# Nanobody against an actinomycete HEAT repeat protein: design notes

## The starting design and how it sits

The target is a HEAT repeat protein from Actinomycetes; the stretch used here may be one domain of a longer protein. HEAT repeats are pairs of helices stacked side by side. The binder is a nanobody, a single antibody domain that usually reads its target through three loops, CDR1 to CDR3.

Target sequence: MADDPDARVRIAAFHALSCDRCKSDSCAPGPDRVLEPALHHLSSDPDPQVRLRAAELVGKFAHSDARAVAALKASHTKDPSPAVRKKAGWYAPGGTIYERTAPPAP

Starting nanobody: EVQLVESGGGVVQPGGSLRLSCVASRILSRGSSMAWYRQTPGNQRDWLATINYNGISYYADSVKGRFTVSRDNAKNTVYLQMNSLRPEDTALYYCRDTLRGYWGQGTLVTVSS

Here is the predicted structure of the unmutated complex.
């Protein structure tokens, strides 16, 4: 579960949340069952490895959701872990992954 | 089950300030992030700001520098300080428990000259 005290279980839960979105009735769609838990754990998880994984998942929404951009920028500048700051920076505007994944011009 | 009640809305002139409050009916769980949204008629709710349990906050570009979110965990309350208000800030303002998806009922802010 994403709230489990074991970080490895929380990381696995992010993968399950992504996959469970493909299942029919058990994945009844709230607007973004993946993004909101990922945002929560990016800003709040005590384990930097969980925050790293959350940054990657939030990064998938960086071209479509203002919350994702704002959270990545905050983590890039304010996260206590240098690794999380670097990872968040890749996915934030101006970052290498952000620019490489930009949607094509119309 | 959490109930959220917003308050502090009202009528204010452009350039004015308001402070909104959101009181939760029980202790917010560890790690709960609280957010503020606003909605104008016929539109989707727009995200404004989020604050986590530890007080780290981030903002939509449209309000950054003018709005400040804060929380008092002892009172189960989240605040939105709104400064330099503009007519386009007129909206119904909601708080949300982002982990559990709960919404408040909203408080109306009107900014008119």
């Amino acid at each position: 579960m994403a709230d489990d005290p074991d970080a490895r279980v929380r990381i696995a839960a992010f993968h399950a949340l992504s996959c469970d979105r493909c299942k029919s009735d058990s994945c009844a769609p709230g607007p973004d069952r993946v993004l909101e838990p990922a945002l929560h754990h990016l800003s709040s998880d005590p384990d930097p490895q969980v925050r790293l994984r959350a940054a990657e998942l939030v990064g998938k929404f960086a071209h479509s959701d203002a919350r994702a951009v704002a959270a990545l920028k905050a983590s890039h500048t304010k996260d206590p872990s240098p690794a999380v700051r670097k990872k968040a920076g890749w996915y934030a505007p101006g970052g290498t992954i952000y620019e490489r994944t930009a949607p094509p011009a119309p | 089950e959490v109930q959220l009640v917003e308050s502090g809305g009202g009528v204010v002139q452009p350039g004015g300030s308001l402070r909104l409050s959101c009181v939760a009916s029980r202790i917010l769980s560890r790690g709960s992030s609280m957010a503020w949204y606003r909605q104008t008629p016929g539109n989707q709710r727009d995200w404004l700001a989020t604050i986590n349990y530890n007080g780290i906050s981030y903002y939509a570009d449209s309000v950054k520098g003018r709005f400040t979110v804060s929380r008092d965990n002892a009172k189960n309350t989240v605040y939105l300080q709104m400064n330099s208000l503009r007519p386009e800030d007129t909206a119904l303002y909601y708080c949300r428990d982002t982990l559990r998806g709960y919404w408040g009922q909203g408080t109306l802010v009107t900014v008119s000259s």

Residues are numbered sequentially along each chain shown, not by an antibody scheme.

In the starting design, the nanobody lay across helices of the target. In CDR1, the backbone of Gly31 hydrogen-bonded to target His40. In CDR2, the Asn52 side chain hydrogen-bonded to the backbone of target Ser43 and packed against that residue, while Tyr58 covered target Ala70, Ala71 and Ala74. In CDR3, Arg96 formed a salt bridge with target Glu36, and Leu99 rested on target His40. The framework took part too: Tyr37 hydrogen-bonded to target Arg67, and Trp47 packed on Ala66, Arg67 and Ala70.

Structures and outcomes alike were computed, by predicting each complex and judging its interface; nothing here was measured.

## The CDR2 edge and the CDR3 tip

The first design carried I56M. Ile56, in CDR2, had no steady contact with the target. Note on I56M: predicted binding went up, and the mutation was carried forward. Met56 now packed on target Ala74. The likely reason is that methionine's long, flexible, greasy side chain suits a small alanine surface.

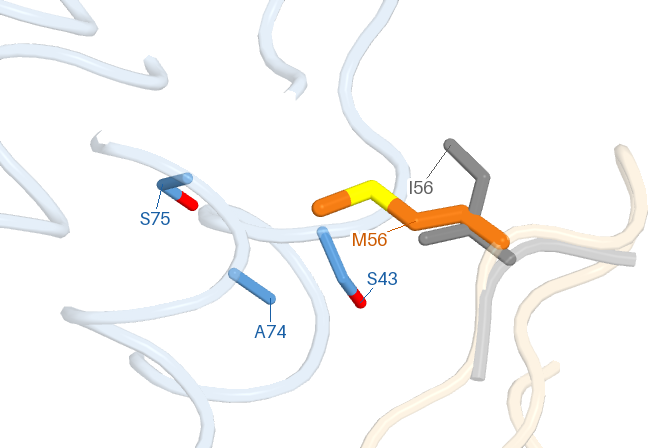
Close-up of I56M, with the old side chain in gray, the new one in orange and target residues Ser43, Ala74 and Ser75 in blue. Each close-up shows one of several predicted models, with close polar atoms joined by dashes; the text follows the consensus of the predictions, so the two can differ.

Next came L99I, in CDR3. Leu99 packed on target Asp3 and His40. With L99I, the predicted interaction was essentially undisturbed, and the running best stayed as it was. Ile99 kept His40 but lost Asp3. Elsewhere, the Ser33 hydrogen bond to target Ser44 disappeared and Arg96 came close to target Arg67, a like charge. Isoleucine is about as large and greasy as leucine, which probably explains the near-even result.

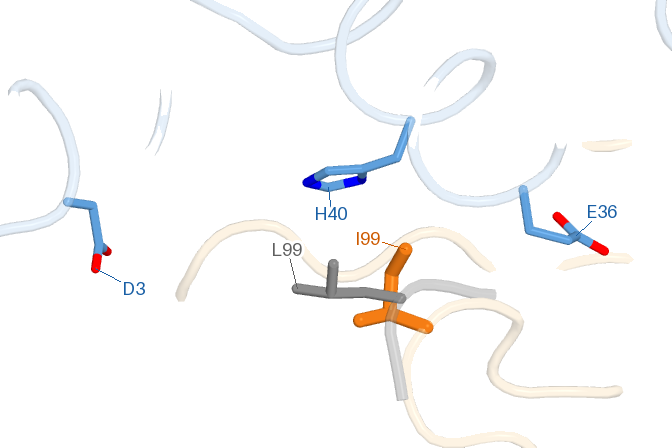
Close-up of L99I with target residues Asp3, Glu36 and His40.

T98I changed the neighboring CDR3 residue. Thr98 made only light contact with target Glu36 and His40. The T98I variant's affinity probably sank below the running best, so it was dropped. The prediction did not settle on a trustworthy placement, leaving no new contacts to read. Isoleucine lacks threonine's hydroxyl, which may matter beside an acidic residue, but contacts this light do not really explain the drop.

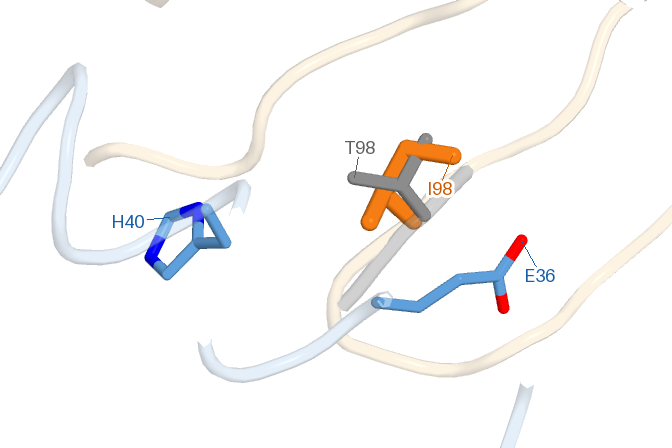
Close-up of T98I with target residues Glu36 and His40.

## CDR1 and CDR3 around His40 and Glu36

S33K placed a lysine in CDR1, where Ser33 hydrogen-bonded to target His40 and Ser44. Against the running best, S33K was predicted to leave a much poorer binder, and it was set aside. No reliable pose came out for Lys33. Lysine is long and charged and lacks the small hydroxyl that had served both target residues, a plausible cause of the loss.

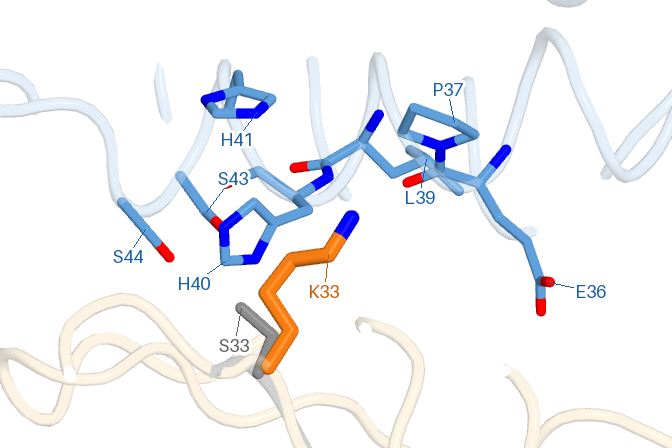
Close-up of S33K, laid onto the earlier design's pose, with target residues Glu36, Pro37, Leu39, His40, His41, Ser43 and Ser44.

R96N went into CDR3. Arg96 packed on target Glu36 and formed a salt bridge with it. It seems that R96N, when placed in the running best, was strongly unfavorable to predicted binding; the mutation was not kept. The modelled complex was too uncertain to assign contacts to Asn96. Asparagine is polar but uncharged, so it cannot replace the salt bridge, and that is the probable reason.

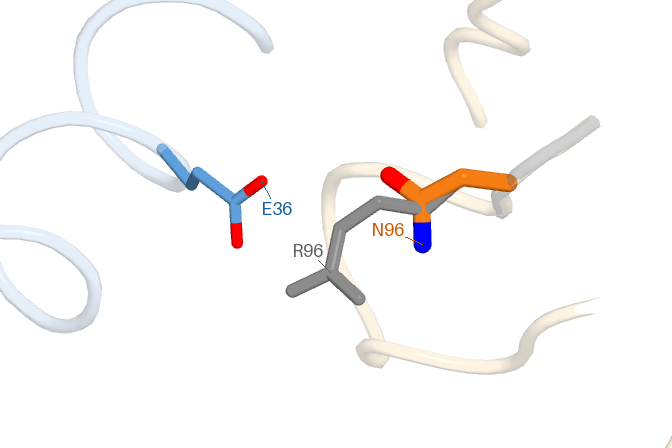
Close-up of R96N, laid onto the earlier design's pose, with target residue Glu36.

L99F returned to the CDR3 residue that packed on target Asp3 and His40. Note on L99F: predicted binding stayed about where it was, and the running best was unchanged. Phe99 packed on the same two residues. As with isoleucine, a greasy side chain was kept, and the extra size of the ring apparently brought neither gain nor harm.

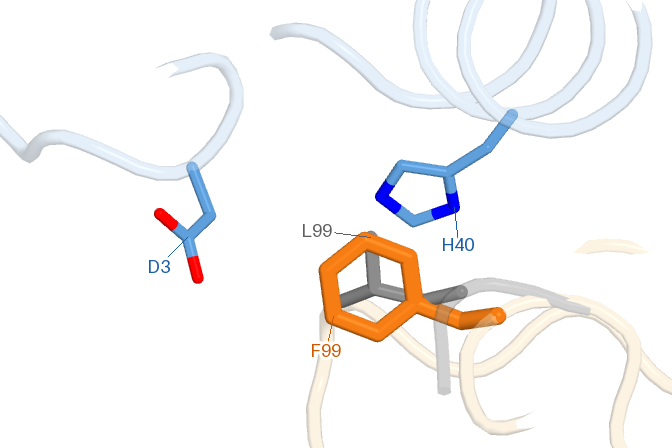
Close-up of L99F with target residues Asp3 and His40.

S33D tried a negative charge in CDR1, again replacing the serine that hydrogen-bonded to target His40 and Ser44. Due to S33D, the interaction was predicted to be severely undermined, and the mutation was dropped. Asp33 had no dependable placement. Aspartate is much shorter than lysine, so length alone would not account for both losses; what the two share is a charge and a missing hydroxyl.

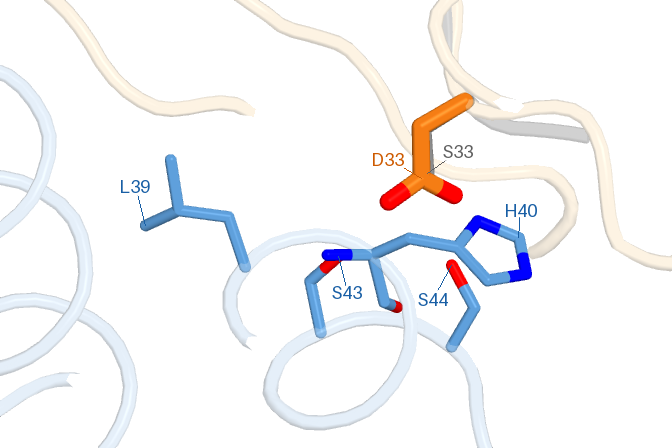
Close-up of S33D, laid onto the earlier design's pose, with target residues Leu39, His40, Ser43 and Ser44.

## CDR2 over the alanine patch, with its neighbors

Y58K altered the CDR2 tyrosine that packed on target Ala70, Ala71 and Ala74. The Y58K variant's affinity probably sank far below the running best, which stayed in place. Where Lys58 would sit could not be predicted with confidence. Lysine offers a charge where an aromatic ring had covered small, greasy alanines, a likely mismatch.

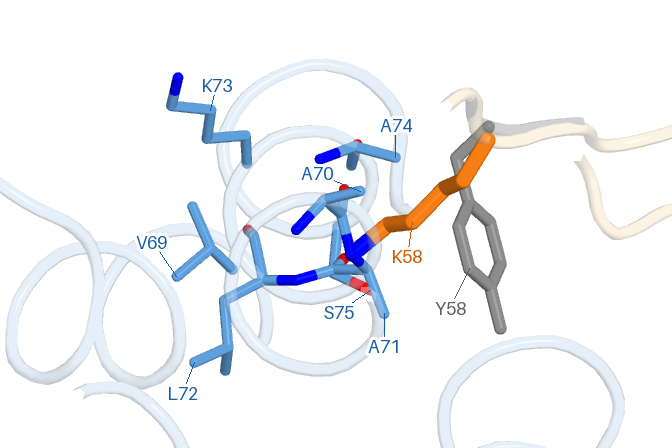
Close-up of Y58K, laid onto the earlier design's pose, with target residues Val69, Ala70, Ala71, Leu72, Lys73, Ala74 and Ser75.

T98N revisited CDR3, where Thr98 lightly touched target Glu36 and His40. Against the running best, T98N was predicted to leave a much poorer binder, and it was not carried forward. Again no firm pose emerged. Asparagine is polar, so lost polarity cannot be the whole story at this position; both replacements do lack the hydroxyl, though the light contacts leave the size of the fall unexplained.

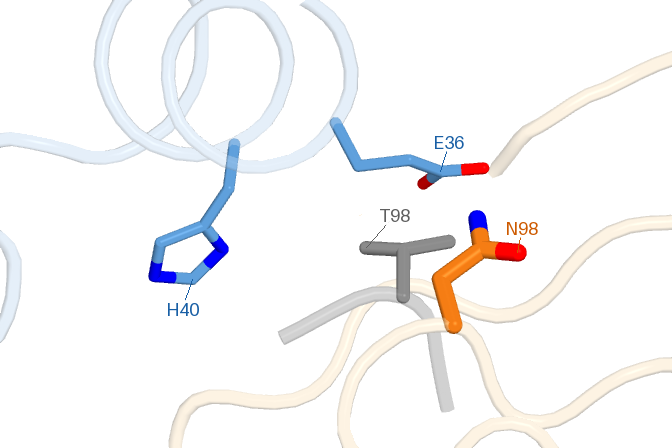
Close-up of T98N with target residues Glu36 and His40.

G31Y/Y58F joined two loops. Gly31, in CDR1, hydrogen-bonded to target His40 through its backbone, and Tyr58 covered the three alanines. It seems that G31Y/Y58F, when placed in the running best, was strongly unfavorable to predicted binding, and the pair was rejected. Neither new residue was placed reliably. Phenylalanine keeps the ring and loses only the hydroxyl, while tyrosine adds great bulk at a glycine; the design does not show which change did the damage.

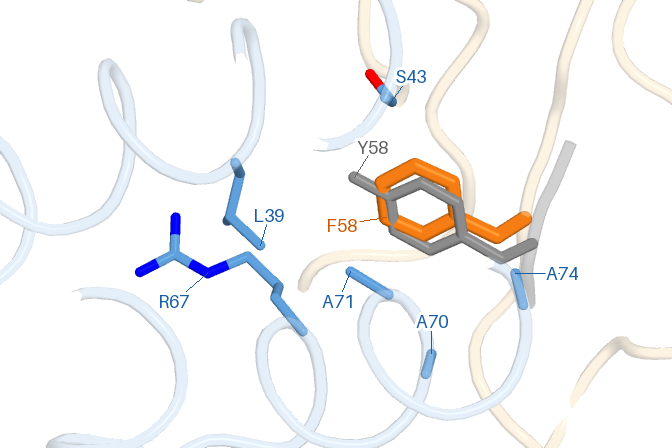
Close-up of Y58F with target residues Leu39, Ser43, Arg67, Ala70, Ala71 and Ala74.

Y53F/R96V combined CDR2 and CDR3. Tyr53 had no steady target contact, whereas Arg96 held its salt bridge with target Glu36. Note on Y53F/R96V: predicted binding went down sharply, and the running best stood. Neither side chain had a pose worth interpreting. Uncharged valine cannot form the salt bridge, which fits the result for asparagine at 96, but a share from Y53F cannot be excluded.

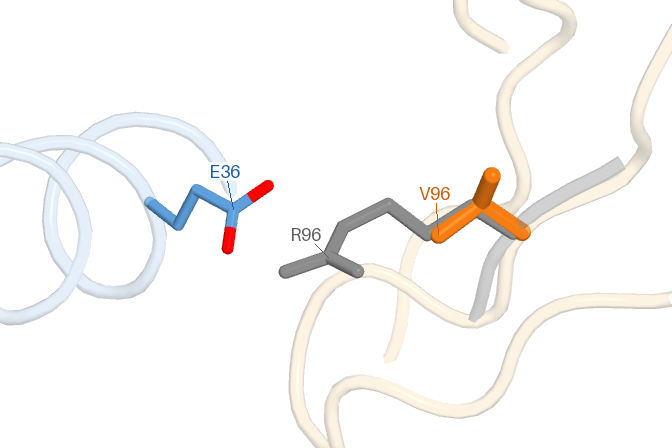
Close-up of R96V, laid onto the earlier design's pose, with target residue Glu36.

S57I changed a small CDR2 residue that only brushed target Ala74. Due to S57I, the interaction was predicted to be badly undermined, and the mutation was left out. Ile57 could not be placed with confidence. Isoleucine is bulkier and greasier than serine, and its size may have been poorly tolerated, but the faint original contact does not account for so large a loss.

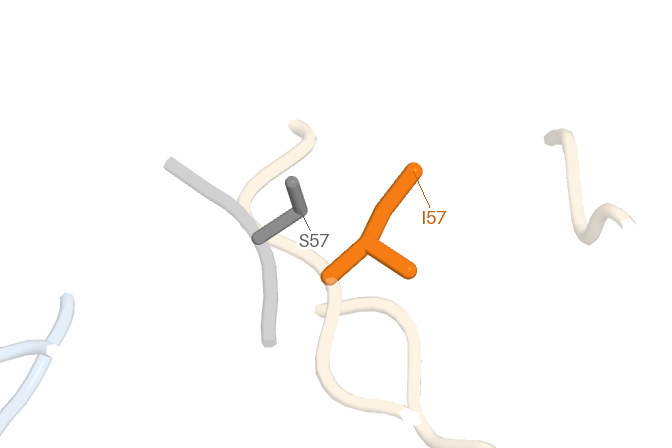
Close-up of S57I, with no target residue close enough to be drawn.

Y58R/Y59F changed adjacent CDR2 residues. Tyr58 packed on the alanines, and Tyr59 grazed Ala70. The affinity of the Y58R/Y59F variant probably sank far below the running best, so neither mutation was kept. The predicted arrangement was too unsure to yield contacts. Arginine at 58, like lysine, puts a charge over alanines, though the effect of Y59F was never separated out.

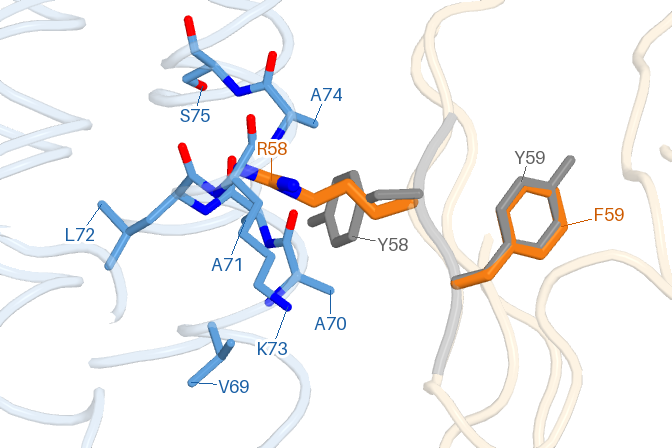
Close-up of Y58R/Y59F, laid onto the earlier design's pose, with target residues Val69, Ala70, Ala71, Leu72, Lys73, Ala74 and Ser75.

N54F/Y58D also stayed within CDR2. Asn54 had no steady contact, while Tyr58 covered the alanine patch. Against the running best, N54F/Y58D was predicted to leave a much poorer binder and was discarded. No contacts could be assigned with confidence. Aspartate brings a negative charge and no ring to the alanines, a probable handicap, but the pairing leaves the part played by Phe54 open.

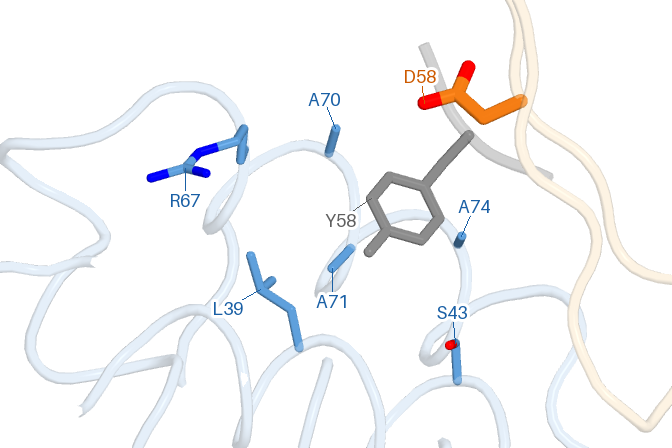
Close-up of Y58D with target residues Leu39, Ser43, Arg67, Ala70, Ala71 and Ala74.

## CDR1 and CDR2 around Ser43 and Ser44

S33T/N54Y paired CDR1 with CDR2. Ser33 hydrogen-bonded to target His40 and Ser44; Asn54 still had no steady contact. It seems that S33T/N54Y, when placed in the running best, was highly favorable to predicted binding, and both mutations were carried forward. Thr33 kept both hydrogen bonds and also packed on His40, while Tyr54 lightly met Ser44. Asn52 stopped packing on Ser43. Threonine keeps serine's hydroxyl and adds a methyl group, which may have helped, but the gain belongs to the pair.

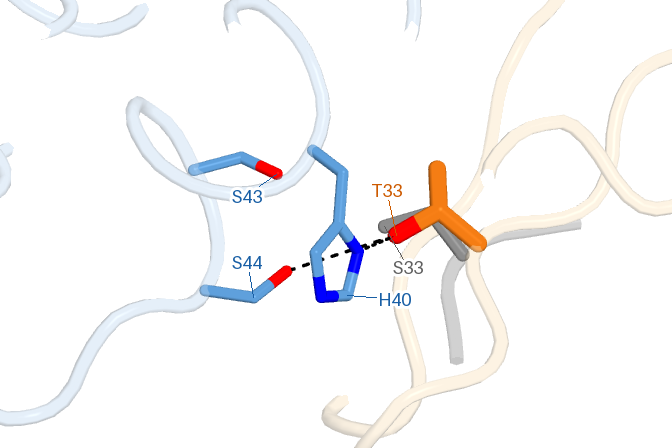
Close-up of S33T with target residues His40, Ser43 and Ser44.

S57Q was made in this new running best, where Ser57 just reached target Lys78. Note on S57Q: predicted binding went down sharply, and the mutation was not kept. Gln57 had no steady target contact. Glutamine is polar, so greasiness cannot explain both failures at 57; added size is common to them, though the contacts do not prove it was the cause.

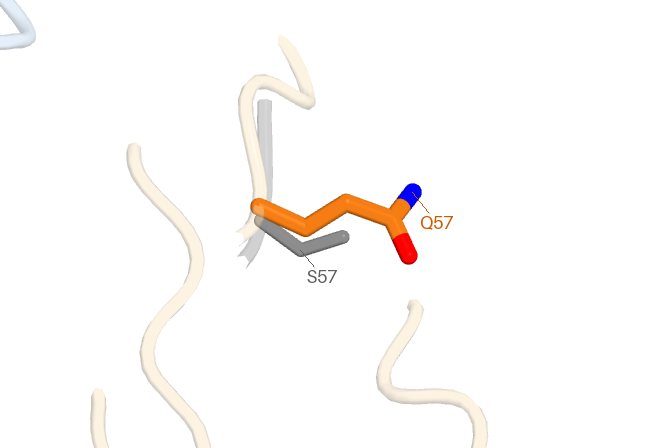
Close-up of S57Q, with no target residue close enough to be drawn.

N52G removed a CDR2 side chain that hydrogen-bonded to the backbone of target Ser43. Due to N52G, the interaction was predicted to be greatly reinforced, and the mutation was carried forward. Gly52 only skimmed Ser43 and Ser44, but CDR1 gained: Arg30 packed on target Asp3 and Pro5, and the Thr33 side chain hydrogen-bonded to the backbone of His40. Glycine's small size may have let the loops settle closer, more than repaying the lost bond.

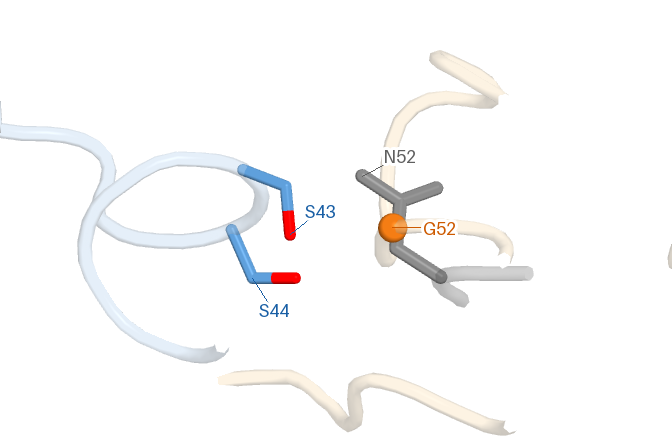
Close-up of N52G with target residues Ser43 and Ser44.

## The final design

The last running best was also the best overall, predicted to bind far better than the start. It carried S33T/N52G/N54Y/I56M, and its interface was predicted with confidence.

Final nanobody: EVQLVESGGGVVQPGGSLRLSCVASRILSRGSTMAWYRQTPGNQRDWLATIGYYGMSYYADSVKGRFTVSRDNAKNTVYLQMNSLRPEDTALYYCRDTLRGYWGQGTLVTVSS

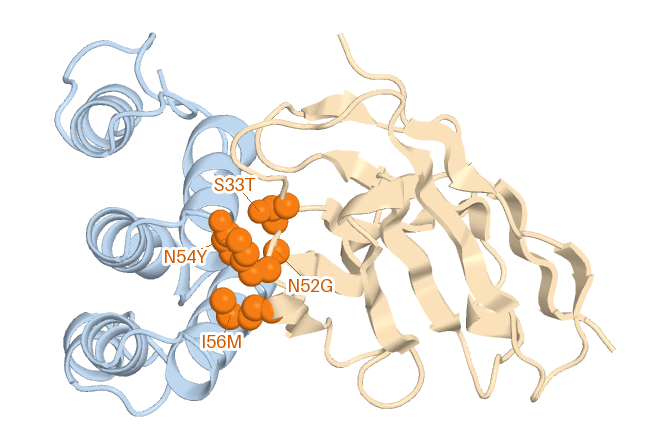
The whole final complex, with the target in pale blue, the binder in pale orange and the side chains that differ from the start as orange spheres.

## What this target wants from a binder

The predictions favor a small hydroxyl side chain at binder position 33, facing target His40, Ser43 and Ser44. Serine worked and threonine did well alongside N54Y, whereas either charge was costly. Position 52 favored glycine, even at the price of a hydrogen bond. Tyrosine at 54 is promising but was never tested apart from S33T.

Against Glu36, position 96 needs a positive charge: arginine supplied it, and asparagine alone was enough to lose the predicted binding. Position 99 asks only for a greasy side chain near His40, since leucine, isoleucine and phenylalanine came out about level. Threonine is best left at 98, for reasons the contacts do not settle.

Over Ala70, Ala71 and Ala74, tyrosine at 58 is the safest choice. Lysine failed there alone; arginine, aspartate and phenylalanine failed only in company, so their own effects are less certain. Methionine at 56 adds greasy contact nearby, and 57 favored serine over two larger residues. Tyr37 and Trp47 also touch the target but were never varied, and changes at 31, 53 and 59 were tried only in combinations, so little can be said about them. Above all, the predictions favor avoiding charges at 33 and 58, and keeping the one at 96.